Designing a nanobody against a methyltransferase

The target is a SAM-dependent methyltransferase from Acidithiobacillus ferrivorans.

Target sequence: MCKKLRLQPGERFIDIGAGWGGLLLWAAEHYGVHATGITLSQNQYTYVNQIIERKGLQSRVQMLLQDYRDIDESQPYDKVASVGMCEHVGRPNLPIYFAKIYRLLKPGGLVLNHGITAGGVG

Starting nanobody, numbered sequentially rather than by an antibody scheme: QVQLVESGGGSVQAGGSLRLSCAASGQFDEKQASGWFRQAPGKEREGVAALRADEGRIYYADSVKGRFTVSLDNAKNTVYLQMNSLKPEDTALYYCAAPYPPEDSEDDDITEIYWGQGTQVTVSA

Here is the predicted structure of the unmutated complex.
């Protein structure tokens, strides 16, 4: 995933629905990005922030307990990941969700949008 | 480079209809959402409808459901937005957007987002 997104050092990266932090932490540690993770789960938020502290990554990684609607748009992102979120937002909200992703993204930025089906083959 | 060109905007009275077109220079990606978006003065751009052609599904914002219809003509690389029962609240600059894989990518779940220039829709009371 990180290689596919062409992550470069110093880029701003957001993982919407970051889960247990696998992609978020890997991107920050190995690609040198400033990474933001979003979750609605208190347990995921607490777990991932404990790992961020243990690894000393606080200057480059943040994990937020936040609805995607509330993501701050004042500074756009170079890269956006949205893995499995389409199933969680509900059908009537998909246009709103895509509009949010598209507003978060810089011109020329890349989005990974891995949806409901395991499509894997390009 | 992919280009998107919207057309069909104009002025109508409340209750009227318009049909917007979005012509693309490349084929729409069947596994990624193409969509219609709008921006009223002083407001952020909002989603109106999203198309996923591989599922034959079209998803509408609640504010337009039952009044707007999206259709796709793959032979012409064109997506349409039929807007019926128009309200003054529908007044906005209407955009289409489509995701396309970046050059040299073989992975179709990684995309750049291309936007049209927009077409104005004005609905008077």
């Amino acid at each position: 995933m990180c290689k596919k997104l062409r992550l470069q050092p110093g880029e701003r990266f957001i993982d919407i629905g970051a889960g247990w932090g696998g992609l978020l932490l890997w991107a920050a540690e190995h690609y040198g990005v400033h990474a933001t993770g979003i979750t609605l789960s208190q347990n995921q938020y607490t777990y991932v922030n404990q790992i961020i502290e243990r690894k000393g990554l606080q200057s480059r990684v943040q994990m937020l307990l936040q609805d995607y609607r509330d993501i701050d748009e004042s500074q756009p992102y170079d890269k956006v990941a949205s893995v499995g979120m389409c199933e969680h937002v509900g059908r009537p909200n998909l246009p709103i969700y895509f509009a949010k992703i598209y507003r978060l993204l810089k011109p020329g930025g890349l989005v990974l949008n891995h949806g409901i089906t395991a499509g894997g083959v390009g | 480079q992919v280009q998107l060109v919207e057309s069909g905007g104009g002025s109508v009275q409340a209750g009227g209809s318009l049909r917007l077109s979005c012509a693309a220079s490349g084929q729409f990606d069947e596994k990624q959402a193409s969509g219609w978006f709008r921006q009223a003065p002083g407001k952020e751009r909002e989603g109106v409808a999203a198309l996923r052609a591989d599922e034959g599904r079209i998803y509408y914002a609640d504010s337009v459901k039952g009044r707007f219809t999206v259709s796709l003509d793959n032979a012409k690389n064109t997506v349409y937005l039929q807007m019926n029962s128009l309200k003054p609240e529908d007044t906005a600059l209407y955009y289409c957007a489509a995701p396309y894989p970046p050059e040299d990518s073989e992975d179709d779940d990684i995309t750049e987002i291309y936007w049209g220039q927009g077409t104005q829709v004005t609905v008077s009371a």

All structures and outcomes here are computed predictions, and real binding may differ.

1. Does binding drop when the binder's Ala33 changes to Val and Arg52 to Ile? Prediction: no, it rises. In CDR1, Val33 keeps alanine's contact with target Phe98 and backbone hydrogen bond to Tyr102, and also reaches Ile116. In CDR2, Ile52 meets that same target isoleucine, where arginine had no stable partner. Together they probably cover more nonpolar surface. This design becomes the template for further substitutions.

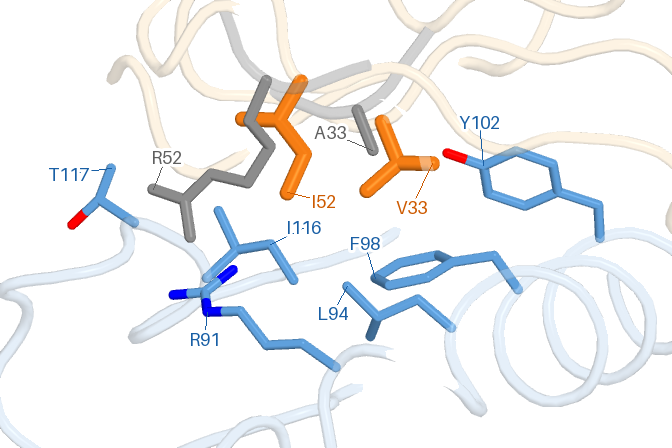
Ala33 to Val and Arg52 to Ile, with old side chains gray, new ones orange, and target residues including Phe98, Tyr102 and Ile116 blue. Each close-up shows one of several predicted models, with close polar atoms joined by dashes; only those that persist from model to model count as bonds in the text.

2. What is the verdict on Val33 to Ser, Ile110 to Val and Ile113 to Leu? Prediction: very unfavourable; binding falls sharply. The template's CDR3 rests Ile110 against target Lys4, Leu5, Leu110 and Leu112, and Ile113 against target Tyr102, Leu105 and Val111. The variant cannot be placed reliably. Poorer hydrophobic packing is plausible, but no single substitution can be blamed.

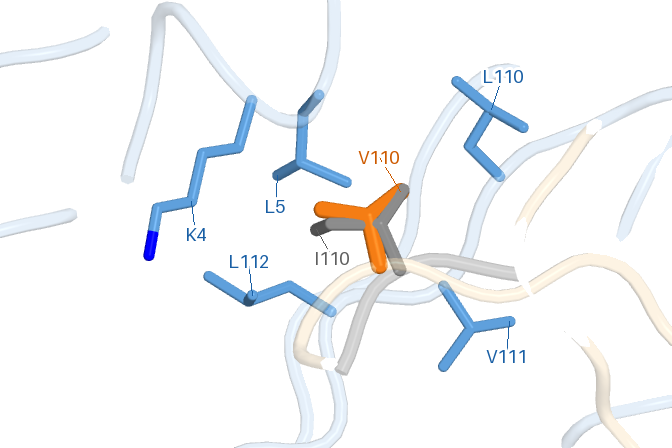
Ile110 to Val beside target Lys4, Leu5, Leu110 and Leu112.

3. What do Ile110 to Tyr and Ile113 to Gln do to affinity? Prediction: they lower it greatly, leaving no dependable binding arrangement. Both isoleucines lie against largely nonpolar target surface, which may suit neither a bulky phenol nor a polar amide.

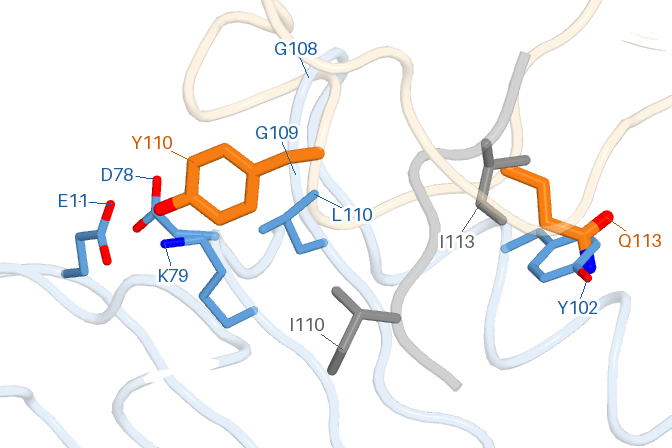
Ile110 to Tyr and Ile113 to Gln, overlaid on the template's pose near target Tyr102 and Leu110.

4. What are Glu55 to Asp, Tyr59 to Leu and Ile113 to Val likely to do to binding? Prediction: diminish it. In CDR2, Asp55 keeps the salt bridge to target Arg91 but loses the packing and hydrogen bond with Ala118, while Leu59 retains tyrosine's partners, target Arg91, Leu94 and Pro95. Val113 holds target Tyr102 but lets go of Leu105 and Val111. The shorter side chains may simply lack reach.

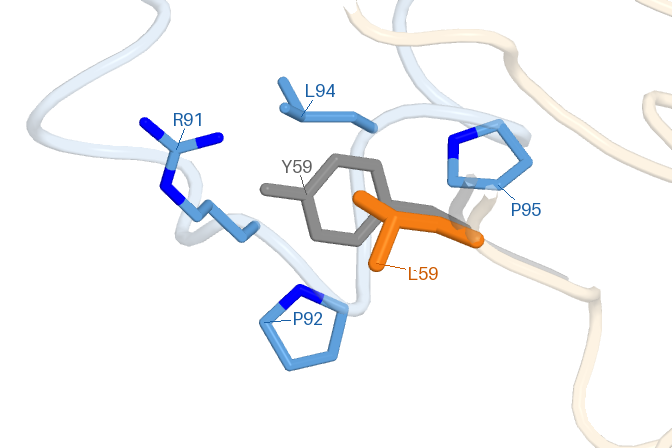
Tyr59 to Leu beside target Arg91, Leu94 and Pro95.

5. Suppose Asp109 changes to Glu: is that an upgrade? Prediction: yes, binding improves. Either acid at this CDR3 position pairs its backbone with target Asn113 and both touches and hydrogen-bonds His114, so the local contacts do not explain the gain. Elsewhere, binder Ser34 takes over from Val33 at target Phe98 and Tyr102, and binder Lys31 gains a backbone bond to target Gly120. Glu109 joins the template.

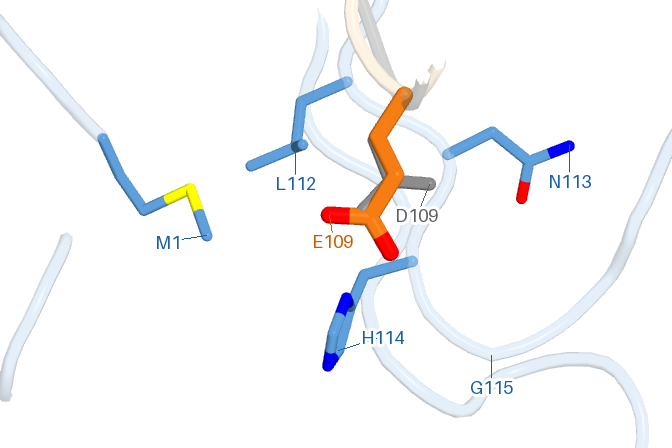
Asp109 to Glu beside target Asn113 and His114.

6. Does binding drop after Ser34 to Asn and Pro99 to Leu? Prediction: yes, steeply. In the template, Ser34 of CDR1 sits against target Phe98 and hydrogen-bonds to Tyr102, while Pro99 of CDR3 only grazes target Tyr102 and Ala118. No convincing complex emerges for the variant. Asparagine may fit poorly, or losing the rigid proline may loosen the loop.

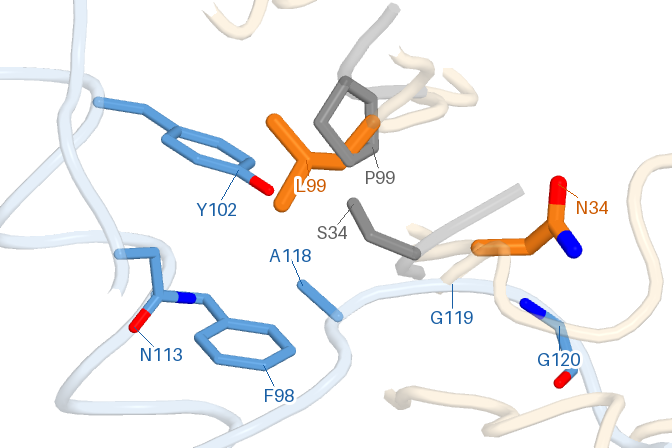
Ser34 to Asn and Pro99 to Leu, overlaid on the template's pose near target Phe98, Tyr102 and Ala118.

7. What verdict does Ala98 to Met earn? Prediction: strongly unfavourable for binding. Neither residue at this CDR3 position makes lasting contact with the target, yet the binder shifts. Its Ser34 gives way to Val33 at target Phe98 and Tyr102, and its Lys31 loses target Gly120. The larger methionine may disturb the nanobody's own loop packing.

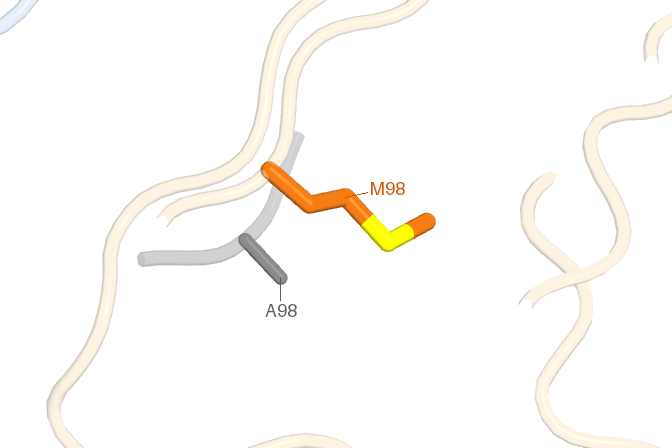
Ala98 to Met, with no target residue close enough to draw.

8. What happens to affinity with Ser34 to Asn, Glu112 to Arg and Ile113 to Leu? Prediction: it falls a long way. The binder moves, and Asn34 loses serine's hold on target Phe98 and Tyr102. In CDR3, Arg112 bonds to the backbone of target Gly108 but brings positive charge near Arg6, and Leu113 trades target Val111 for Leu105. Repulsion and lost contacts could both contribute.

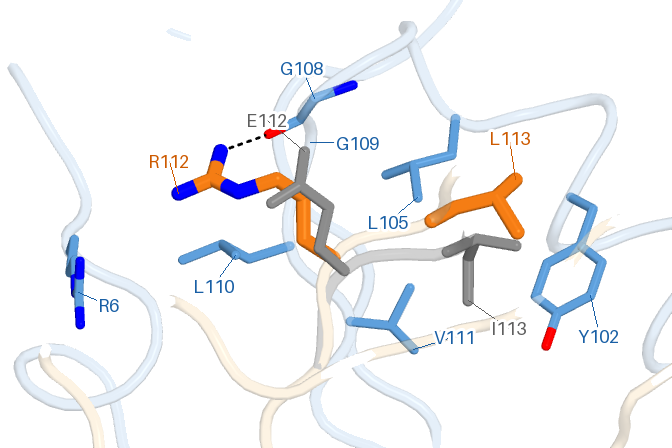
Glu112 to Arg and Ile113 to Leu near target Arg6, Tyr102, Leu105 and Gly108.

9. How are Asp29 to Ser, Arg57 to Ser and Asp108 to Tyr likely to affect binding? Prediction: they enhance it. These positions, one in each CDR, have no consistent target partner before or after, and binder Asp107 actually loses some packing against target Lys4. The contacts leave this gain unexplained. All three substitutions enter the template.

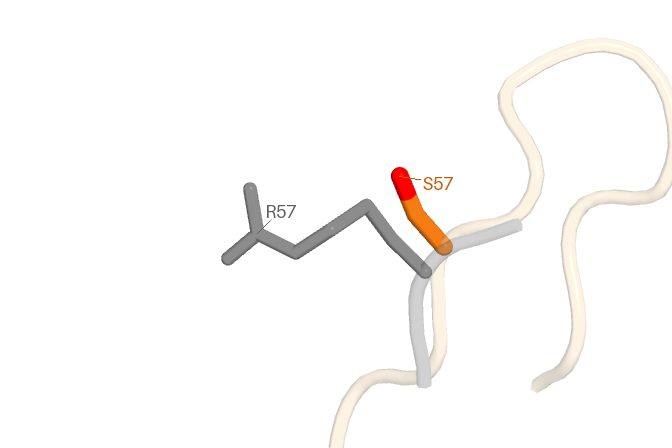
Arg57 to Ser, with no target residue near enough to show.

10. Would Gln32 to Lys, Ala50 to Leu and Glu109 to Phe be an upgrade? Prediction: no, a major downgrade, with no trustworthy fit. In the template, Gln32 of CDR1 brushes target Gly119 and Gly120, and Ala50 of CDR2 nestles against target Leu94, Pro95 and Phe98. Leucine may crowd that patch, and phenylalanine's side chain cannot replace glutamate's hydrogen bond to target His114.

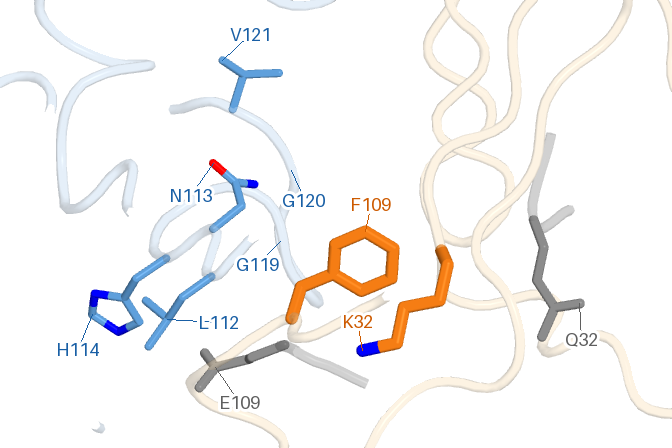
Glu109 to Phe and Gln32 to Lys with target Asn113, His114, Gly119 and Gly120.

11. Does binding drop after Ala97 to Gln? Prediction: yes, severely. At the base of CDR3, alanine's methyl group lies against target Tyr102. With glutamine the binder finds no reliable position, suggesting that a longer, polar side chain is hard to accommodate there.

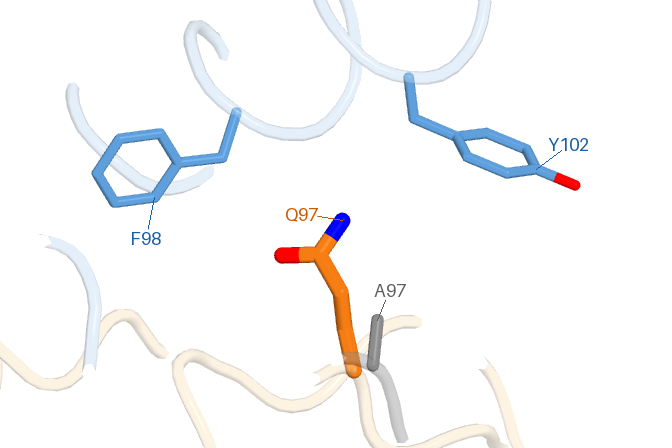
Ala97 to Gln beside target Phe98 and Tyr102.

12. What is the verdict on Leu51 to His, Glu109 to Trp and Ile113 to Glu? Prediction: highly unfavourable for binding, and the complex is poorly defined. The template's Leu51, in CDR2, pairs its backbone with target Gly119, and its Glu109 bonds to target Asn113 and His114. New rings could upset both links, while Glu113 puts a charge where isoleucine covered target Tyr102 and Val111.

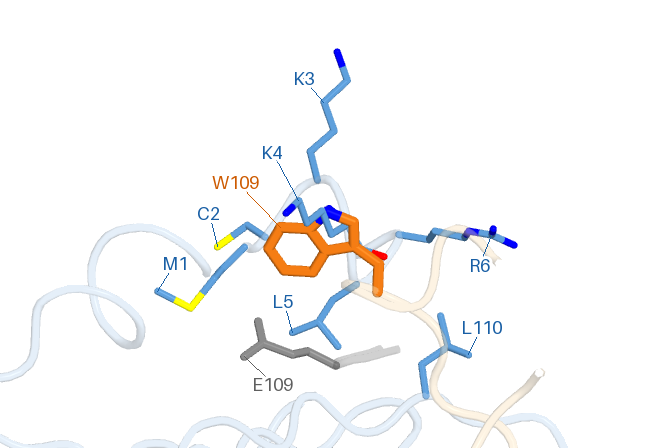
Glu109 to Trp, overlaid on the template's pose with target Lys4, Leu5, Arg6 and Leu110.

13. What do Gln32 to Lys, Ala53 to Arg and Thr111 to Tyr do to affinity? Prediction: they reduce it heavily. In CDR3, Tyr111 keeps the backbone bond to target Val111 and adds packing there and on Asn113. However, Arg53 in CDR2 loses alanine's contact with target Gly119, Lys32 only skims target Thr117, and the binder shifts, its Ser34 leaving target Phe98 and Tyr102. Extra local packing need not improve the whole interface.

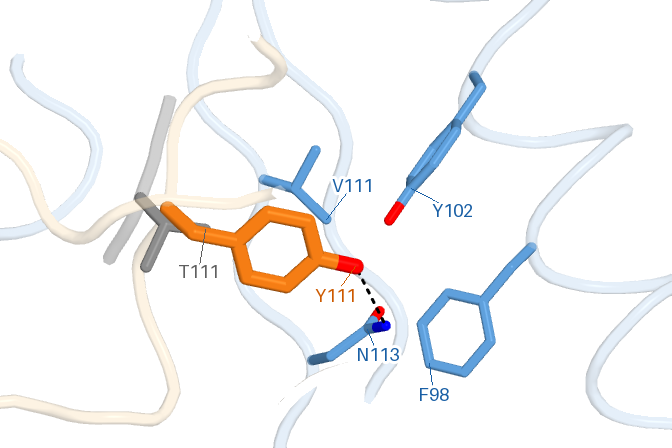
Thr111 to Tyr near target Phe98, Tyr102, Val111 and Asn113.

14. What is Thr111 to Leu likely to do to binding? Prediction: weaken it. The backbone bond to target Val111 survives, but leucine adds no packing. Binder Ser34 and Phe37 lose target Phe98, and Ser34 also loses its bond to target Tyr102, although binder Gln32 and Val33 gain contacts. The cost appears to be indirect.

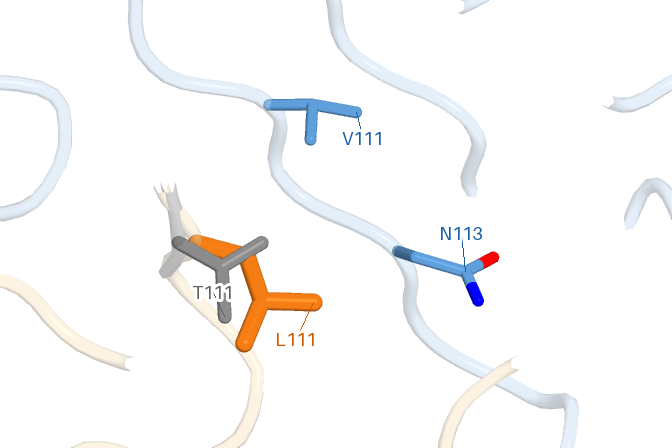
Thr111 to Leu beside target Val111 and Asn113.

15. Suppose Leu51 changes to Arg and Asp104 to Asn: is that an upgrade? Prediction: no, a downgrade for binding. Arg51 loses the backbone bond to target Gly119 and makes only glancing contact with Phe98. In CDR3, neutral Asn104 gives up aspartate's salt bridge to target Arg6. Either loss could matter.

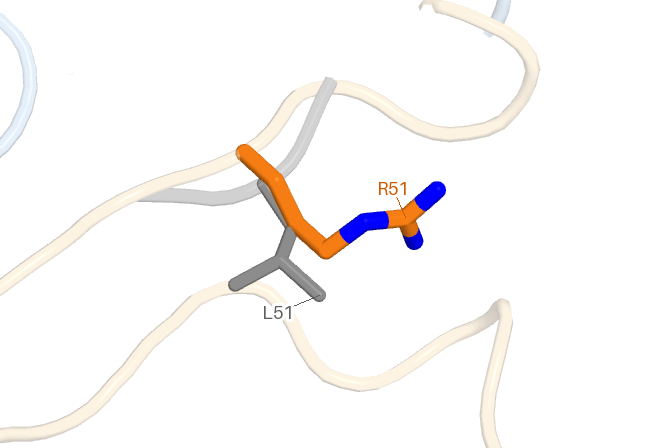
Leu51 to Arg, with no target residue close enough to appear.

16. Does binding drop with Gln32 to Lys alone? Prediction: yes, sharply. Glutamine's light touch on target Gly119 and Gly120 disappears, binder Ser34 leaves target Phe98 and Tyr102, and binder Phe37 also slips off Phe98. Lysine may unsettle CDR1, which could have contributed in designs 10 and 13 too.

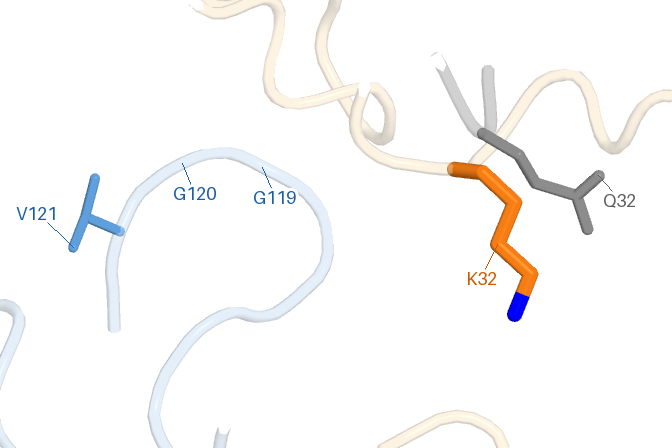
Gln32 to Lys near target Gly119, Gly120 and Val121.

The best overall is design 9, predicted to bind far better than the starting nanobody, with a confidently modelled interface. It carries Asp29 to Ser, Ala33 to Val, Arg52 to Ile, Arg57 to Ser, Asp108 to Tyr and Asp109 to Glu.

Final sequence: QVQLVESGGGSVQAGGSLRLSCAASGQFSEKQVSGWFRQAPGKEREGVAALIADEGSIYYADSVKGRFTVSLDNAKNTVYLQMNSLKPEDTALYYCAAPYPPEDSEDYEITEIYWGQGTQVTVSA

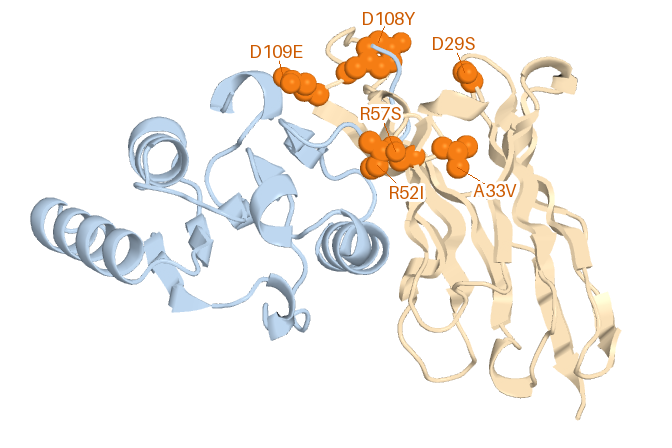
The final complex, with the target pale blue, the binder pale orange and side chains that differ from the start as orange spheres.

What does this target want? The predictions favour close, mostly nonpolar cover for its helical patch around Leu94, Phe98 and Tyr102. The binder supplies aromatic Phe37, Tyr59 and Trp115, branched Ile52 and Ile113, and small Ser34, Ala50 and Ala97. Its Ile110 covers another patch at target Leu5, Leu110 and Leu112.

They also favour backbone pairing from binder Leu51, Glu109 and Thr111, with glutamate preferred to aspartate at 109. Acidic binder residues complement the target's positive charges: Glu44, Glu55, Asp104 and Asp107 meet target Arg103, Arg91, Arg6 and Lys4, respectively.

The clearest predicted changes to avoid in the binder are Gln32 to Lys, Ala97 to Gln, Ala98 to Met and, less severely, Thr111 to Leu, each tried alone. Replacing Ser34, Ile110 or Ile113, or putting an aromatic at 109, also looks unpromising, though that evidence comes only from combined substitutions.